Interviewer: What is the target, and where is the site?

Designer: It is a four-helix bundle copper-binding protein from Streptomyces. The site covers helices in the later part of the chain and the short tail that follows them.

Interviewer: The target sequence is: MLQTRELFDSLASRADHLDNQILAATADALSQCEQAVTACATGMLAEKEADELRVAINRDLDCADVASATRRVLTRGTDADHRLLTTQLEACTLACERSHELCSQHARHHEHCRLCSQATERAITACHKVLQALRP

The starting nanobody is: EVQLVESGGGLVKPGGSLRLSCAASGFAVSENGMFWFRQAPGKEREFVSAIYPAGTTHYADSVKGRFTISRDNAKNSLYLQMNSLRAEDTAVYYCVTDRWLGDERITYWGQGTLVTVSS

Folding the sequences together gives this model.
């Protein structure tokens, strides 16, 4: 099994000096988040009250796209362009918060929403740690 | 011109509460990460709390559950509600933001406001 930490350890030192443990944990949280929100959107589409869940479904799909892009940017680094990474992490936090808000409202009635709520919360926490570590 | 002006510091007994304010000008608090840092006498500056443009907050472990960061975008102000204060919270508290000048990230610090927690 490939470990995310090994991928980061194999790369040259980053200009942003982010710790590889933070990077690996964040990449994993974003990957898990993307999977959870995609599954949650699918689960909500199958509910008979799906019409009432349209906003939550859309937020999950937006979160999946933004989390995936953020993981890729994080993995590549930004050369010396920390602003792109910082801005992308802030956008990712927003997308995860919006998904989390609605999934947490439905968590008691839908297991896929409960799991999504947990994954988005972990992604928010992870992105915050990277944002703090990027402070000059 | 970027300016950060803290207020609300003072003397308070252990267990007490205090609310710090930071009036910002020259930029929008809603569009920038905003931070509280503190520096106790003879110690290095330490992170206290952050609020990011998305509204996400973060706290140092030593203050989590006791301090609450918030902002008022209409007043362009940052706040720190400090409850259950302890002697180790005694420090100068700084309002902090980072801004981009071209490709450089410049950190701006306020002048600080002194909080003293003493019997």
């Amino acid at each position: 099994m490939l470990q995310t930490r090994e991928l980061f350890d194999s790369l040259a030192s980053r200009a942003d000096h982010l710790d590889n443990q933070i990077l690996a944990a964040t990449a994993d949280a974003l990957s898990q988040c993307e999977q959870a929100v995609t599954a949650c959107a699918t689960g909500m589409l199958a509910e008979k009250e799906a019409d009432e869940l349209r906003v939550a479904i859309n937020r999950d799909l937006d979160c999946a796209d933004v989390a995936s892009a953020t993981r890729r940017v994080l993995t590549r680094g930004t050369d010396a362009d920390h602003r792109l990474l910082t801005t992308q992490l802030e956008a990712c936090t927003l997308a995860c918060e919006r998904s989390h808000e609605l999934c947490s409202q439905h968590a008691r009635h839908h297991e896929h929403c409960r799991l999504c709520s947990q994954a988005t919360e972990r992604a928010i926490t992870a992105c915050h740690k990277v944002l703090q570590a990027l402070r000059p | 011109e970027v300016q950060l002006v803290e207020s609300g510091g003072g003397l308070v007994k252990p267990g007490g509460s205090l609310r710090l304010s930071c009036a910002a000008s020259g930029f929008a608090v809603s569009e920038n990460g905003m931070f509280w840092f503190r520096q106790a006498p003879g110690k290095e500056r330490e992170f206290v709390s952050a609020i990011y443009p998305a509204g996400t907050t973060h706290y140092a472990d030593s203050v989590k559950g006791r301090f609450t960061i918030s902002r008022d975008n209409a007043k362009n102000s940052l706040y720190l509600q400090m409850n259950s204060l302890r002697a180790e919270d005694t420090a100068v508290y700084y309002c902090v933001t980072d801004r981009w000048l071209g490709d450089e990230r410049i950190t701006y610090w306020g002048q600080g406001t002194l909080v003293t927690v003493s019997s």

How should I read the results?

Designer: All structures and outcomes here come from computational prediction, not measurement. Numbering runs sequentially along each chain, with no antibody scheme.

Interviewer: We begin in the binder's CDR2 with Tyr52 to Leu. The starting design has no reliable placement on the target, so Tyr52 has no known partners. Suppose I claim this variant is a better binder. Do you agree?

Designer: I disagree; it is predicted to bind worse. Its placement is also uncertain, so contacts cannot explain why.

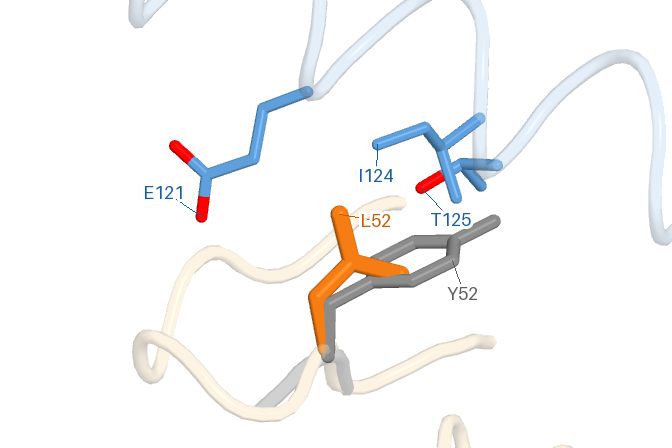
Tyr52 to Leu, with the old binder laid onto the new pose, shows the old side chain in gray, the new in orange, and target Glu121, Ile124 and Thr125 in blue. In every panel, a dashed line is a polar contact in that particular model; the description keeps to bonds found in a majority of the models.

Interviewer: If we swap in Tyr52 to Phe, does the binder hold on any differently?

Designer: Yes, it is predicted to lose hold. Phenylalanine keeps the ring and drops the hydroxyl, but without a settled pose I cannot name a partner for either.

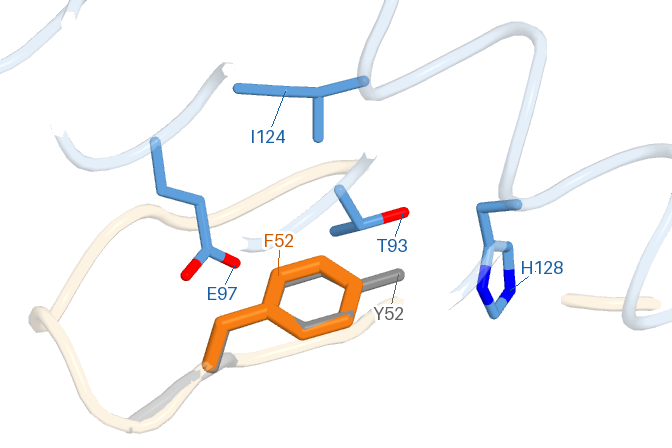
Tyr52 to Phe, with the old binder laid onto the new pose, appears beside target Thr93, Glu97, Ile124 and His128.

Interviewer: Would you expect His58 to Asn, also in CDR2, to loosen the hold?

Designer: Yes, the modelled hold loosens. Asparagine is smaller and not aromatic, though the complex is too uncertain to show whether that matters.

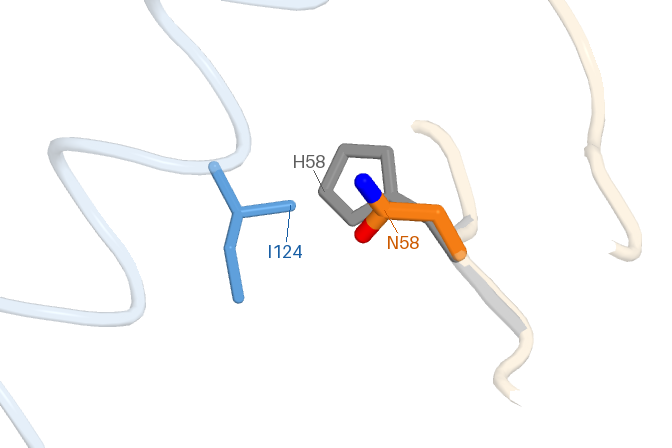
His58 to Asn, with the old binder laid onto the new pose, appears beside target Ile124.

Interviewer: Does binding rise after Thr107 to Trp, in CDR3?

Designer: No, predicted binding falls. The side chain is much bulkier, but again there are no dependable contacts to interpret.

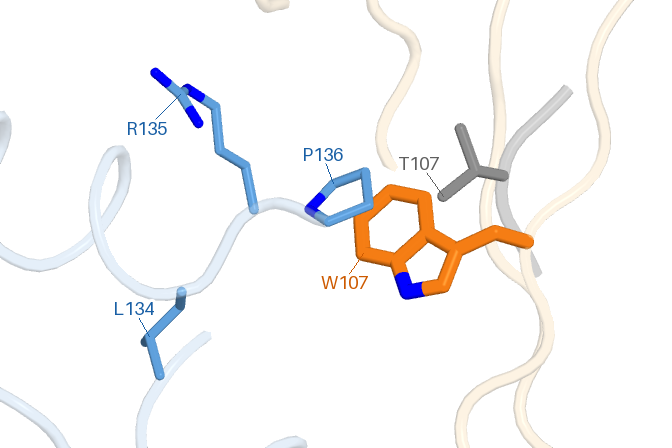
Thr107 to Trp is shown with target Leu134, Arg135 and Pro136.

Interviewer: Say I claim that Tyr52 to Trp makes a better binder than the starting design. Agree or disagree?

Designer: Disagree; it is computed to bind worse, with its placement unresolved. Tyrosine outranks leucine, phenylalanine and tryptophan here, and the start remains the best design so far.

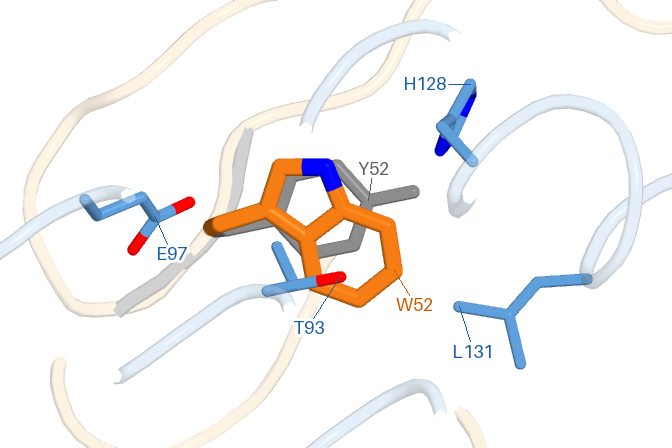
Tyr52 to Trp, with the old binder laid onto the new pose, appears beside target Thr93, Glu97, His128 and Leu131.

Interviewer: This round combines Pro53 to Arg in CDR2 with Thr107 to Ser in CDR3. Neither old residue has known partners. Does the hold change?

Designer: Yes, it is predicted to hold on far better, and both substitutions carry forward. The binder now has a defined pose, with Ser107 hydrogen bonding to target Arg135 in the tail and Arg53 grazing target Thr87 and Glu90. A small hydroxyl side chain may suit the tail, and removing proline may free CDR2, but I cannot divide the credit.

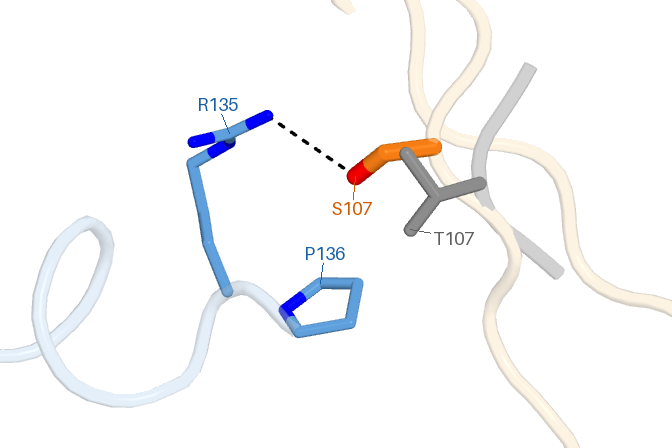
Thr107 to Ser is shown with target Arg135 and Pro136.

Interviewer: Binder Val96, at the base of CDR3, just brushes target Arg135. Would you expect Val96 to Glu to loosen the hold?

Designer: Yes, the predicted hold loosens greatly, and the pose becomes uncertain. Glutamate near arginine sounds attractive, but this position may be too enclosed to accept a charge.

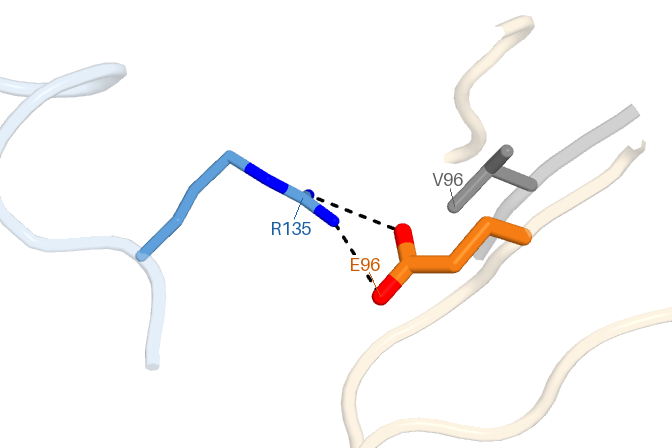
Val96 to Glu is shown with target Arg135.

Interviewer: Arg105 in CDR3 rests against the target's terminal Pro136. Does binding rise after Arg105 to Tyr?

Designer: No, computed binding falls steeply, and no reliable placement remains. Perhaps a flexible, positive side chain suits the end of the target chain better than a rigid ring.

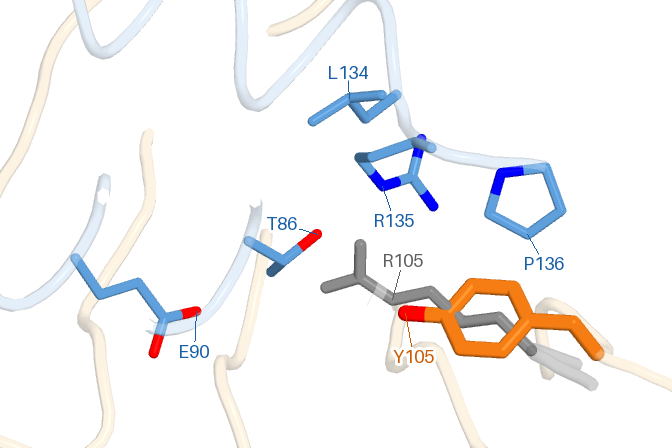
Arg105 to Tyr, with the variant laid onto the earlier pose, appears with target Thr86, Glu90, Leu134, Arg135 and Pro136.

Interviewer: In CDR3, the backbone of Gly102 hydrogen bonds to target Arg83, and Ser107 bonds to target Arg135. Would you agree that Gly102 to Asp with Ser107 to Met beats the best design so far?

Designer: No, the pair is predicted to bind far worse and has no settled pose. Aspartate may restrict a turn that glycine allows, and methionine lacks serine's hydroxyl. Either or both could be responsible.

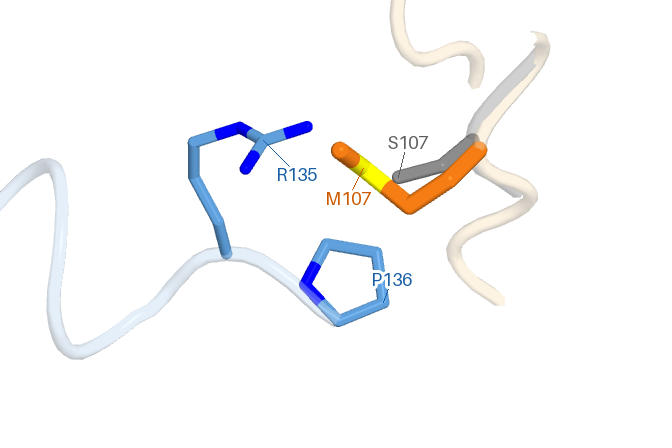
Ser107 to Met, with the variant laid onto the earlier pose, appears with target Arg135 and Pro136.

Interviewer: Gly33 in CDR1 makes no consistent contact with the target. With Gly33 to Ser, does the binder hold on any differently?

Designer: Yes, it is expected to hold on better, and the substitution is kept. Ser33 hydrogen bonds to target Glu90. Its hydroxyl probably reaches the carboxylate while adding little bulk.

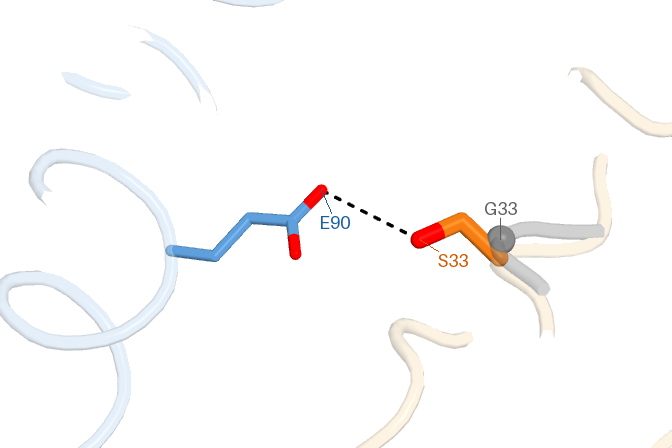
Gly33 to Ser is shown with target Glu90.

Interviewer: Trp100 in CDR3 lies against target Arg83 and Thr86. Would Trp100 to Ile loosen the hold?

Designer: Yes, the modelled hold is much looser. Ile100 still meets Arg83 but misses Thr86, suggesting that this stretch of helix needs the broad indole ring. The tail contacts shift too: binder Asp98 picks up target Pro136, while binder Arg105 and Ser107 lose their contacts with target Arg135.

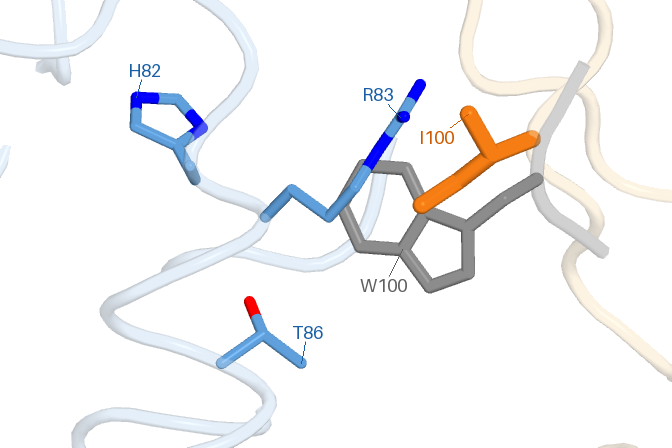
Trp100 to Ile is shown with target His82, Arg83 and Thr86.

Interviewer: Binder Tyr52 now sits against target Glu90 and Leu131 and hydrogen bonds to His128. Does binding rise after Tyr52 to Arg?

Designer: No, predicted binding falls. Arg52 keeps Leu131 and bonds to target Gln132, but loses Glu90 and His128. Elsewhere, binder Thr56 meets target Thr93, and binder Arg105 leaves target Arg135. Given the earlier variants here, I infer that tyrosine's combination of ring and hydroxyl fits particularly well.

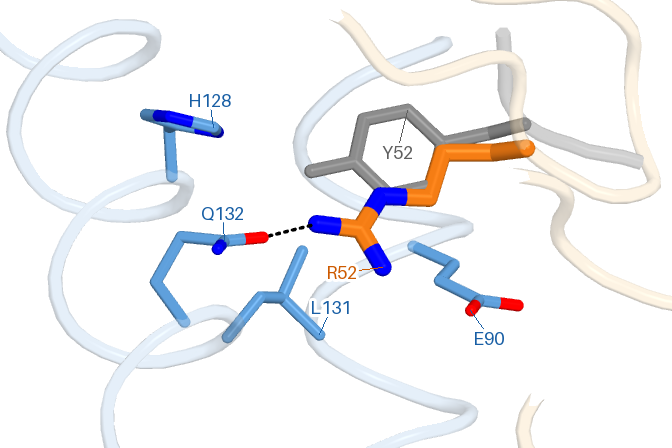
Tyr52 to Arg is shown with target Glu90, His128, Leu131 and Gln132.

Interviewer: Ala54 in CDR2 touches target Leu94. My claim is that Ala54 to Tyr makes a better binder. Do you agree?

Designer: I agree; it is predicted to bind better and becomes the best design so far. Tyr54 spreads across target Glu90, Ala91 and Leu94, likely covering helix surface that a methyl group cannot reach. Binder Thr56 also settles against target Thr93, hydrogen bonding to its side chain and backbone.

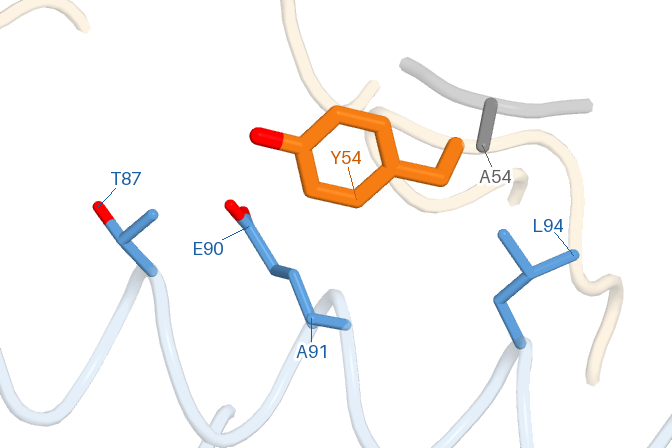
Ala54 to Tyr is shown with target Thr87, Glu90, Ala91 and Leu94.

Interviewer: Phe35 in CDR1 leans on target Arg135. If we swap in Phe35 to Glu, does the hold change?

Designer: Yes, it is predicted to lose a great deal of hold. That is despite Glu35 forming a salt bridge with Arg135 and a hydrogen bond to target Gln132. Binder Asp98 gains contact with target Pro136, while binder Thr56 loses its bond to the backbone of target Thr93. The new polar contacts probably cannot repay losing the ring and stripping water from a carboxylate.

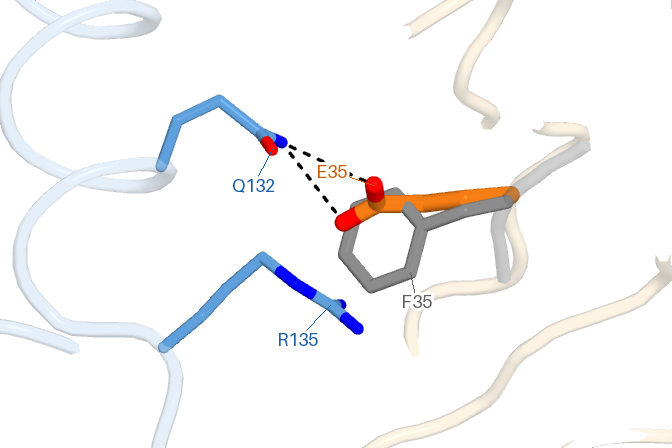
Phe35 to Glu is shown with target Gln132 and Arg135.

Interviewer: Take Phe35 to Leu together with Tyr54 to Ala. The old phenylalanine touches target Arg135, and the tyrosine covers target Glu90, Ala91 and Leu94. Would you expect a looser hold?

Designer: Yes, the computed hold loosens. Leu35 still touches Arg135, but Ala54 only skims Leu94, and binder Thr56 trades its contacts with target Thr93 for Leu94. Undoing the favorable Tyr54 could explain the decline, so leucine's own effect is unclear.

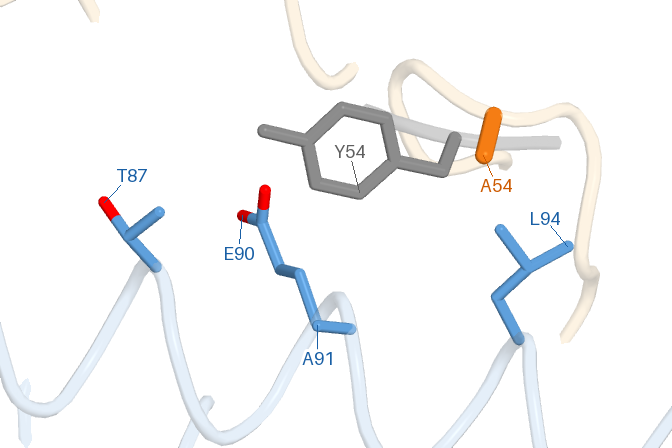
Tyr54 to Ala is shown with target Thr87, Glu90, Ala91 and Leu94.

Interviewer: Which design ranks highest overall?

Designer: The one carrying Gly33 to Ser, Pro53 to Arg, Ala54 to Tyr and Thr107 to Ser. It is predicted to bind far better than the start, with a confidently modelled interface. Its sequence is: EVQLVESGGGLVKPGGSLRLSCAASGFAVSENSMFWFRQAPGKEREFVSAIYRYGTTHYADSVKGRFTISRDNAKNSLYLQMNSLRAEDTAVYYCVTDRWLGDERISYWGQGTLVTVSS

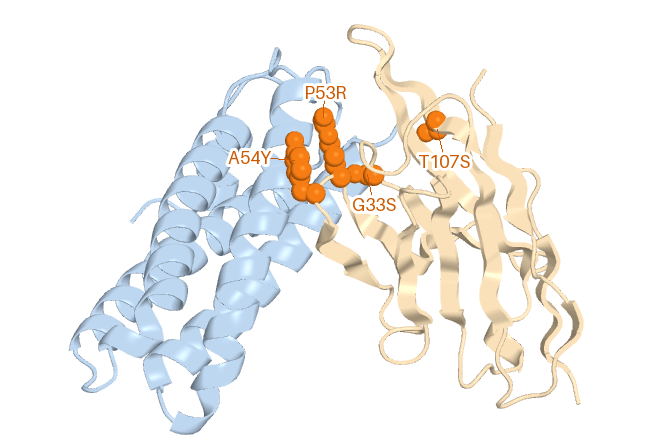
The whole final complex shows the target in pale blue, the binder in pale orange, and side chains that differ from the start as orange spheres.

Interviewer: So what does this target want from a binder?

Designer: Along the helices, the predictions favor broad aromatic side chains: binder Trp100 on target His82, Arg83 and Thr86, binder Tyr54 on target Glu90, Ala91 and Leu94, and binder Tyr52 on target Leu131, bonding to His128 and Gln132. Small hydroxyl residues complement them, with binder Ser33 bonding to target Glu90 and binder Thr56 to target Thr93. Binder His58 and framework Phe47 meet target His128, and framework Lys64 forms a salt bridge with target Glu121.

At the tail, they favor surrounding target Arg135 with the binder's Phe35 and Phe37 rings, an Asp98 salt bridge and a Ser107 hydrogen bond, while binder Arg105 rests on target Pro136.

On the binder, they disfavor glutamate at 35 or 96 despite the nearby arginine, smaller replacements such as Asn58 or Ile100, tyrosine at 105, and every tested replacement of Tyr52. With less certainty, they favor keeping Gly102 and avoiding bulk at 107.